Mutating a minibinder against an SRPBCC domain-containing protein from Alicyclobacillus

Target sequence: MGTLHITFDIPGERALSSYFEHMYHVPDDFRDVWEPMAEDFWQQNEQTFASEGPGWRPLSSKYKAWKERHYPGMPILVRTGALKASLTEPYGEGVIYEVYPQELTLGSDLKTKNGYTLATLHQFGSVKVADHPPKRPPVQITGELQTRWNQRLATWLREEFAYEG

Starting binder: QENYFAFKIVFVEDPEALGEVYELFQQYKKQNPDLSAEEVKEELKEKFKDQFSEEEFKEFERLLDIASSIKPGFADVDPGLIKIINN

Modelled complex:
């Protein structure tokens, strides 16, 4: 047994192997279910931008007045719409949408002028510089989204197993 | 480390198995700080190749690939669905 020759720094021999005792057939290709899950992700992000949260700090009075003059009617985190587009659409500047048989990758690599990833700045915030943006997470993997994803996977898996029978 | 914001979604039937493989990967990397993540994965694959059936080893390799991509702050895994690494 491999790591089951245990030193102090390696998991217990029996514990690791016991997690593999019940071999299950994992489907080879999830792409048919990944695609509607990606649409759920973008729809959730659209709702987060439209509702300006939850958990987003309101704009300061000074910045709100400036923004209303320069970008009238635009919601929080939306000036040109580039960040929102990169998190709500399947293709375009900064979009990360990679669909592989065993993996789905979703996100944004849109950058500021200084090379910072814009979505990361808003998702986690930073206190390292004055006038940095506060935490306003544009992506929220909510319980509702997770339930929807689990329902899609469960339905799809049942169909896959029934077809093989 | 790539400078981007992304979520990686994979199916894991047994999230506890992923958790154990993740801890194995992290502990081995701590013990061998000069090894890259790829070198750690290859050494662990070699150490374990004869200790699982062929099918178990394929799953171990898959979980090890997933585990090596997880950032600290690993999020919870839902049954039948996994998880997603916030950067």
């Amino acid at each position: 047994m491999g790591t089951l020759h245990i030193t102090f720094d390696i998991p217990g021999e029996r514990a690791l192997s016991s997690y593999f005792e019940h071999m299950y057939h994992v489907p080879d290709d999830f792409r048919d279910v990944w695609e509607p899950m990606a649409e759920d992700f973008w729809q959730q992000n659209e709702q987060t931008f439209a509702s300006e949260g939850p958990g987003w700090r309101p704009l300061s009075s000074k910045y709100k007045a400036w923004k209303e003059r320069h970008y009238p009617g635009m919601p929080i985190l939306v000036r040109t719409g580039a960040l929102k587009a990169s998190l709500t659409e399947p293709y375009g500047e900064g979009v990360i949408y990679e669909v592989y048989p065993q993996e789905l990758t979703l996100g944004s690599d849109l950058k500021t002028k200084n090379g910072y990833t814009l979505a990361t700045l808003h998702q986690f915030g930073s206190v390292k510089v004055a006038d940095h943006p506060p935490k306003r997470p544009p992506v929220q993997i909510t319980g509702e989204l997770q339930t929807r994803w689990n329902q899609r996977l469960a339905t799809w898996l049942r169909e896959e197993f029934a077809y093989e029978g | 480390q790539e400078n981007y914001f992304a979520f990686k979604i994979v199916f894991v039937e047994d999230p506890e198995a992923l958790g154990e493989v993740y801890e194995l990967f992290q502990q081995y990397k701590k013990q061998n700080p000069d090894l890259s993540a790829e070198e750690v994965k290859e050494e662990l694959k070699e150490k374990f190749k004869d200790q699982f059936s062929e099918e178990e080893f394929k799953e171990f390799e898959r979980l090890l690939d997933i585990a090596s991509s997880i950032k600290p702050g690993f999020a919870d895994v839902d049954p039948g669905l996994i998880k997603i690494i916030n950067n």

None of these binders was made or assayed, so every structure and every effect on binding below is a prediction.

The first candidate combined E13R and E56Q. Binder Glu13, in a loop, had rested against target Tyr24, and Glu56, in the third helix, against target Phe20. The modelled interface improved, and this became the running best. Arg13 lay along target Met23, Tyr24 and Val26 and hydrogen-bonded to the Tyr24 backbone, while Gln56 stayed on Phe20 and bonded to its backbone. Arginine and glutamine can donate hydrogen bonds to backbone carbonyls, as glutamate cannot, which may explain the gain from the pair.

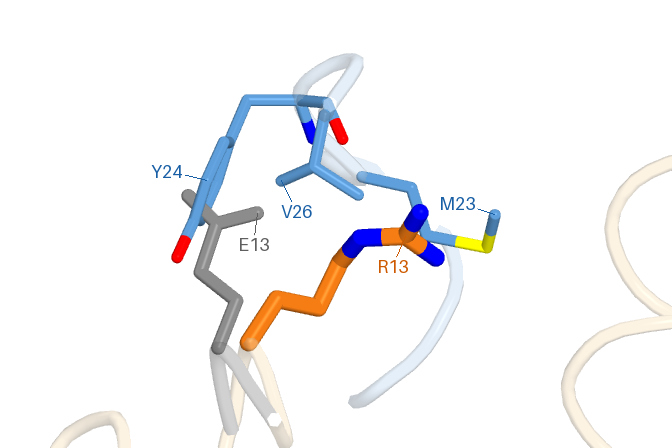
E13R beside target Met23, Tyr24 and Val26, with the old side chain in gray, the new one in orange and target residues in blue. Only one of the repeated predictions is pictured each time, with dashes for its possible hydrogen bonds; some don't hold up in repeat predictions, and the text doesn't count them.

Next came F11P, D14S, E20V and F52L. Binder Phe11, in the first strand, had contacted target Val26, Phe30 and Leu157. Asp14 had grazed target Tyr19, Glu20 had leaned on it, and Phe52 had covered target Leu16, Ser17 and Phe20. This candidate was predicted to bind more tightly, and all four mutations were carried forward. Pro11 sat against target Phe30, Trp34 and Gln102, Ser14 bonded to the Tyr19 backbone, Val20 remained on Tyr19, and Leu52 kept Leu16 and Ser17. Shedding acidic groups beside an aromatic residue plausibly helped, though no mutation could be credited alone.

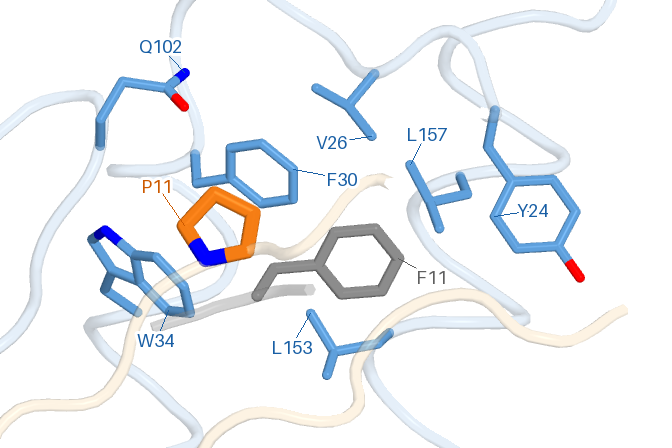
F11P with nearby target residues including Val26, Phe30, Trp34, Gln102 and Leu157.

A75L enlarged a binder loop residue that had no lasting contact with the target. Predicted binding was essentially unchanged, and the running best stood. Leu75 found no steady partner either, so its extra hydrophobic surface apparently went unused.

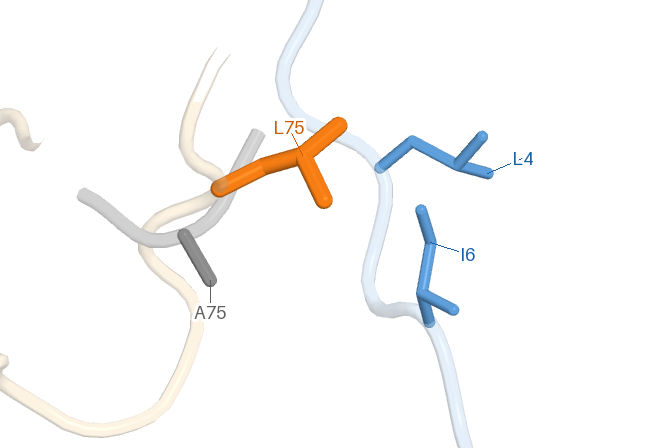
A75L near target Leu4 and Ile6.

A6E was paired with E55Q. Binder Ala6, in the first strand, had touched target Ile96, and Glu55, in the third helix, target Met23. The modelled interface deteriorated sharply, and both were dropped. Glu6 lay against target Thr105 instead, Gln55 added a bond to the Met23 backbone, and binder Arg13 and Ser14 lost their bonds to target Tyr24 and Tyr19. Putting a charge where a methyl group had met isoleucine could have been costly, but the mutations were not separated.

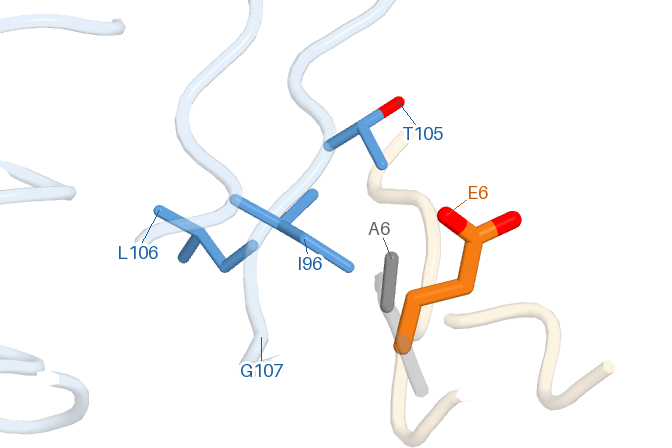
A6E beside target Ile96, Thr105, Leu106 and Gly107.

V20I added one carbon to the binder residue in the first helix that rested on target Tyr19. By the model, the candidate was far less likely to bind, and valine stayed. Ile20 met target Gly12 and Leu16 instead, and binder Pro15 and Val77 came away from target Tyr24 and Ile141. The site may be sensitive to the shape of a branched side chain, although these contacts hardly account for so large a loss.

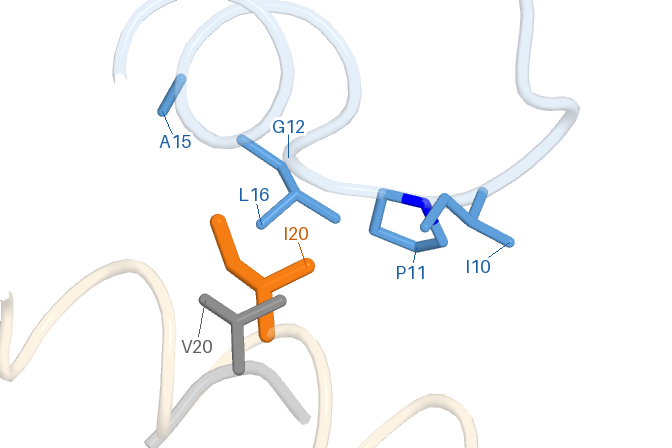
V20I, with the old binder laid onto the new pose, near target Ile10, Pro11, Gly12, Ala15 and Leu16.

The following candidate carried R13M, Q31Y, L63I and I84D. Binder Arg13 had bonded to the target's Tyr24 backbone and touched Met23 and Val26, and Leu63 had contacted target Phe20. Gln31 had only brushed target Ile6 and Thr7, and Ile84 target Phe30. The set was predicted to destabilize the complex severely and was discarded. In a shifted pose, Met13 touched Tyr24 and Val26 without hydrogen bonds, Tyr31 reached target Phe8, Ile63 stayed on Phe20, and Asp84 had no steady partner. The lost arginine bonds and the charge placed in the second strand were both possible causes.

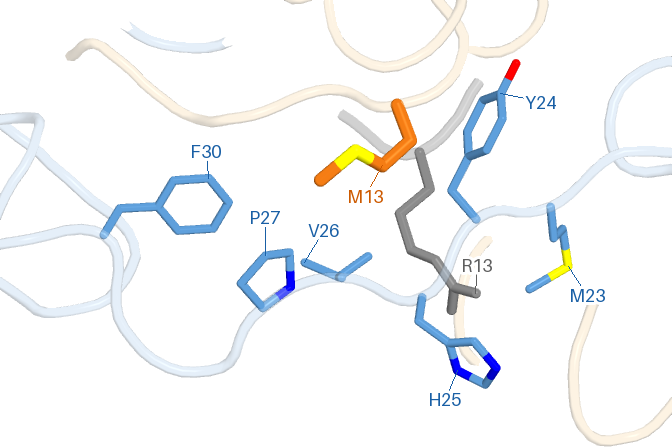
R13M beside target Met23, Tyr24, His25, Val26, Pro27 and Phe30.

G73I put a branched side chain on a binder loop glycine that had not engaged the target. The candidate was about as likely to bind as the running best, by the model, and was not adopted. Ile73 also stayed clear of the target, which probably explains the tolerance. Contacts lost elsewhere, including binder Leu52 with target Leu16, carried no evident cost.

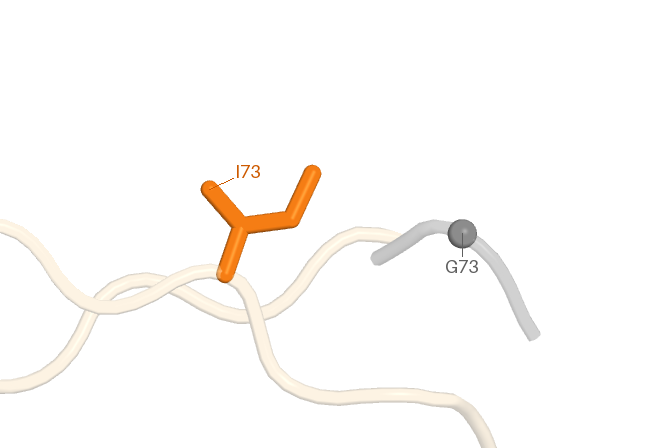
G73I, with the old binder laid onto the new pose and no target residue close enough to draw.

Q31H and L52R were tried together. Binder Gln31 had skimmed target Ile6 and Thr7, while Leu52 had nestled against target Leu16 and Ser17. Weaker binding was predicted, so the running best was retained. The pose shifted, and His31 made no lasting contact. Arg52 bonded to Ser17 and touched target Phe20 but left Leu16, suggesting that a new hydrogen bond may be poor payment for hydrophobic contact on this target helix.

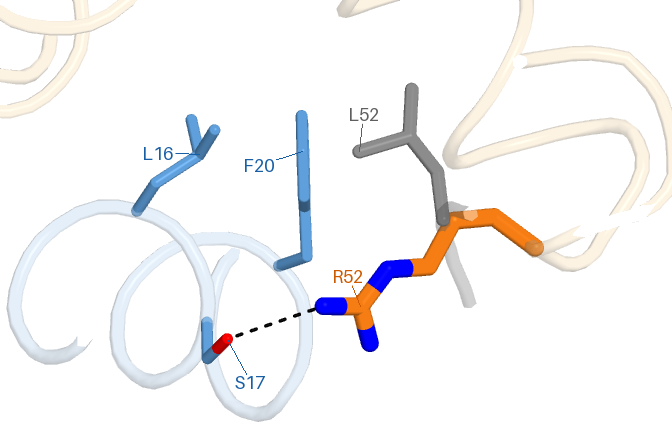
L52R beside target Leu16, Ser17 and Phe20.

R13E, V20E and Q56E restored starting glutamates, alongside N86K in the second strand. Binder Arg13 and Gln56 had bonded to the backbones of target Tyr24 and Phe20, Val20 had touched target Tyr19, and Asn86 had bonded to Tyr24. The modelled interface deteriorated greatly, and nothing was kept. The binder shifted, Glu13 held only target Val26, and Glu20, Glu56 and Lys86 had no steady contacts. This fitted the idea that acids suit these three positions poorly, though Lys86 may have contributed.

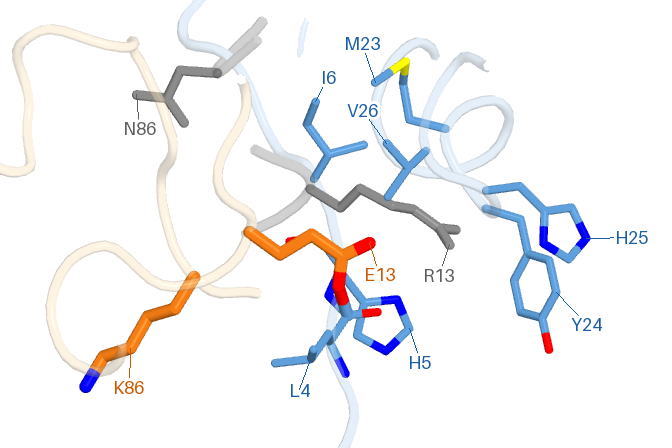
R13E and N86K with target Leu4, His5, Ile6 and Met23 through Val26.

N86P alone replaced the binder asparagine that hydrogen-bonded to target Tyr24. It was predicted to stabilize the complex and joined the running best. Pro86 made no steady target contact, but binder Arg13 moved from the Tyr24 backbone to those of target Val26 and Pro27 and gained contact with His22. The benefit seemed indirect: proline may have stiffened the binder's end, or releasing Tyr24 may have let the target loop settle differently.

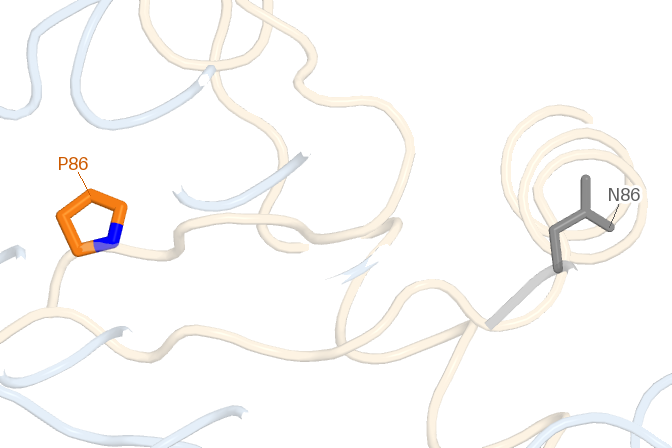
N86P, with the old binder laid onto the new pose and no target residue near enough to draw.

L81V shortened a binder loop residue that now lay against target Leu153, Ala154 and Leu157, with a backbone hydrogen bond to Asn150. The model made this candidate less likely to bind, and leucine stayed. The pose shifted, Val81 touched target Tyr24 and Val26 instead, and binder Arg13 returned to the Tyr24 backbone. Valine probably lacked the reach to fill leucine's place on that hydrophobic helix face.

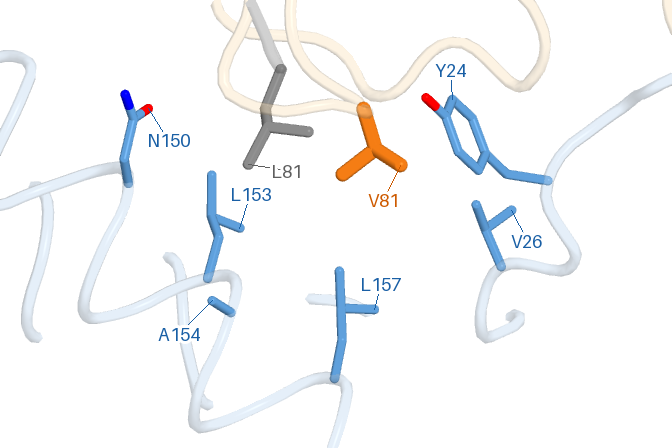
L81V with target Tyr24, Val26, Asn150, Leu153, Ala154 and Leu157.

Another candidate combined K8L, R13K, L24D and Q31I. Binder Lys8 had lain against target Glu103, and Leu24 against target Leu16, while Gln31 had grazed target Ile6. Arg13 had touched target His22, Val26, Asp28 and Phe30 and bonded to the Val26 and Pro27 backbones. The candidate was predicted to bind more weakly and was set aside. Leu8 stayed by Glu103, Asp24 scarcely reached Leu16, and Ile31 had no steady contact. Lys13 touched Met23 and Val26 and bonded to Tyr24 only through its own backbone. Positive charge alone may not replace arginine's branched hydrogen-bond donor, though the aspartate beside Leu16 was equally suspect.

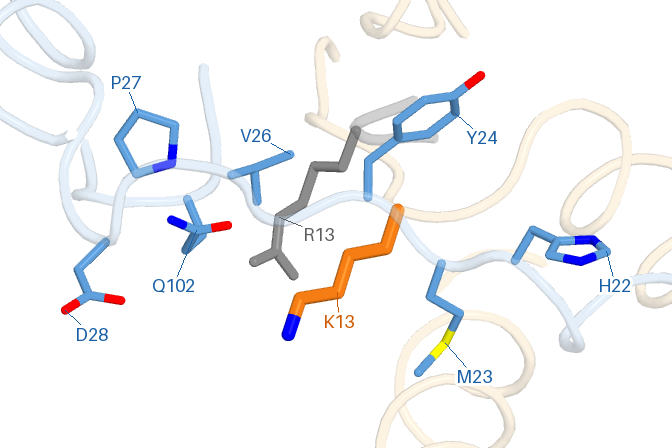
R13K with target His22, Met23, Tyr24, Val26, Pro27, Asp28 and Gln102.

A17P changed a residue early in the binder's first helix that had touched target Tyr19. The complex was predicted to be much less stable, and alanine was retained. Pro17 lost Tyr19, and binder Arg13 lost His22 and its bonds to Val26 and Pro27 on the target, although binder Lys8 gained a salt bridge to target Glu103. Proline lacks an amide hydrogen and may have distorted the helix and the loop before it.

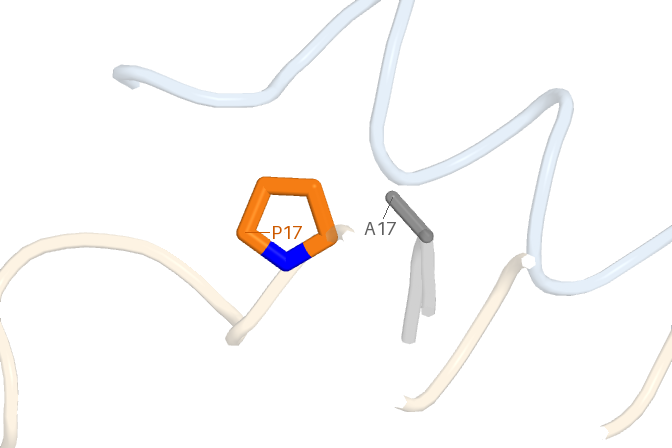
A17P, with the old binder laid onto the new pose and no target residue within drawing range.

F5S, I9A, F48L and L52Y came together. Binder Phe5 had contacted target Ala119, Gln123, Phe124 and Val139, and Ile9 target Trp34, Leu104 and Trp149, with their backbones paired to target Ser108 and Leu104. Binder Phe48 and Leu52 had both touched target Leu16, and Leu52 also Ser17 and Phe20. Predicted binding became far weaker, and the set was dropped. The binder took a different pose in which none of the new residues held a steady contact. Shrinking the strand's large hydrophobic side chains likely removed its anchors, though the other mutations could share the blame.

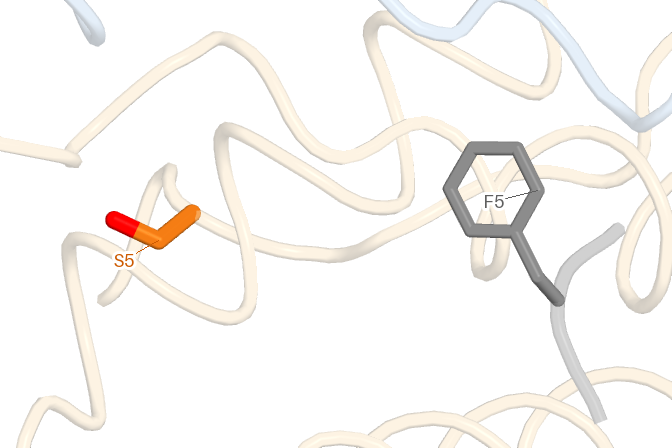
F5S, with the old binder laid onto the new pose and no target residue close enough to show.

Q27K, Y28I and Q31E altered the binder's first helix, and Q51K its second. Gln27 had brushed target Ile6, Thr7 and Phe8, Gln31 target Ile6, and Gln51 target Ser17, while Tyr28 had no steady partner. The modelled interface deteriorated, leaving the running best in place. Lys27 reached target Asp9 and Ile10, Ile28 met Ile6 and Phe8, and Glu31 bonded to the Thr7 backbone, but Lys51 made no lasting contact. Meanwhile binder Phe7 lost target Val139, and Arg13 lost His22 and its Val26 bond. The new peripheral contacts may have come at the expense of central ones.

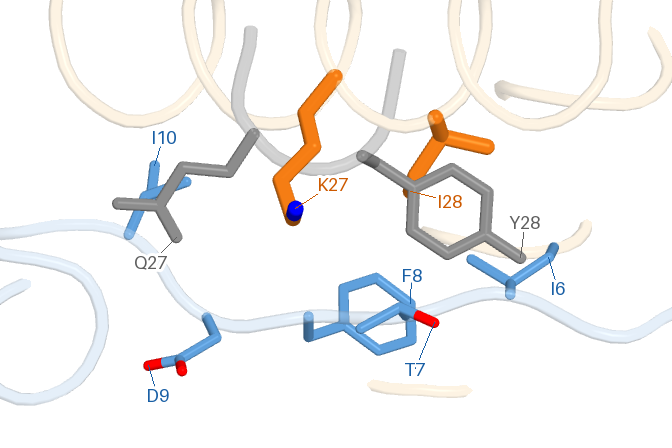
Q27K and Y28I beside target Ile6, Thr7, Phe8, Asp9 and Ile10.

The best design overall was the N86P candidate, which also carried F11P, E13R, D14S, E20V, F52L and E56Q. It had a confidently modelled interface and was far more likely to bind than the starting design, by the model.

Final binder: QENYFAFKIVPVRSPEALGVVYELFQQYKKQNPDLSAEEVKEELKEKFKDQLSEEQFKEFERLLDIASSIKPGFADVDPGLIKIIPN

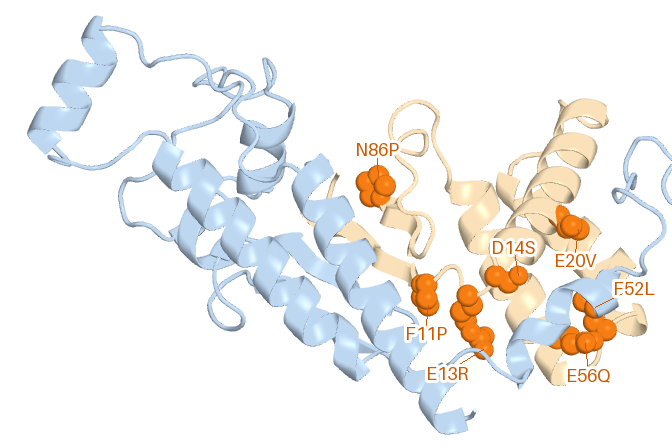
The final complex, with the target in pale blue, the binder in pale orange and side chains that differ from the start as orange spheres.

For this target, the predictions favored a binder strand paired with target Leu104, Leu106 and Ser108, bearing large hydrophobic side chains: Phe5 against target Phe124 and Val139, Phe7 against Val139 and Ile141, and Ile9 against Trp34 and Trp149. Binder Leu81, Ile82 and Ile84 covered the target helix bearing Trp149 and Leu153, where leucine was preferred to valine at 81. Target Leu16 and Phe20 were met by hydrophobic binder Leu24, Phe48, Leu52, Phe60 and Leu63, with a neutral hydrogen-bonding glutamine at 56. The favored designs also had arginine at binder position 13 to bond with the target loop's backbone, compact Ala17 and Val20 against target Tyr19, and proline at 11 and 86.

The predictions argued against proline at binder position 17 and isoleucine at 20. Less certainly, since these came in groups, they disfavored acids at 6, 13, 20, 24, 56 and 84, arginine at 52, and small residues at 5 and 9. Added bulk at 73 or 75 brought no predicted gain.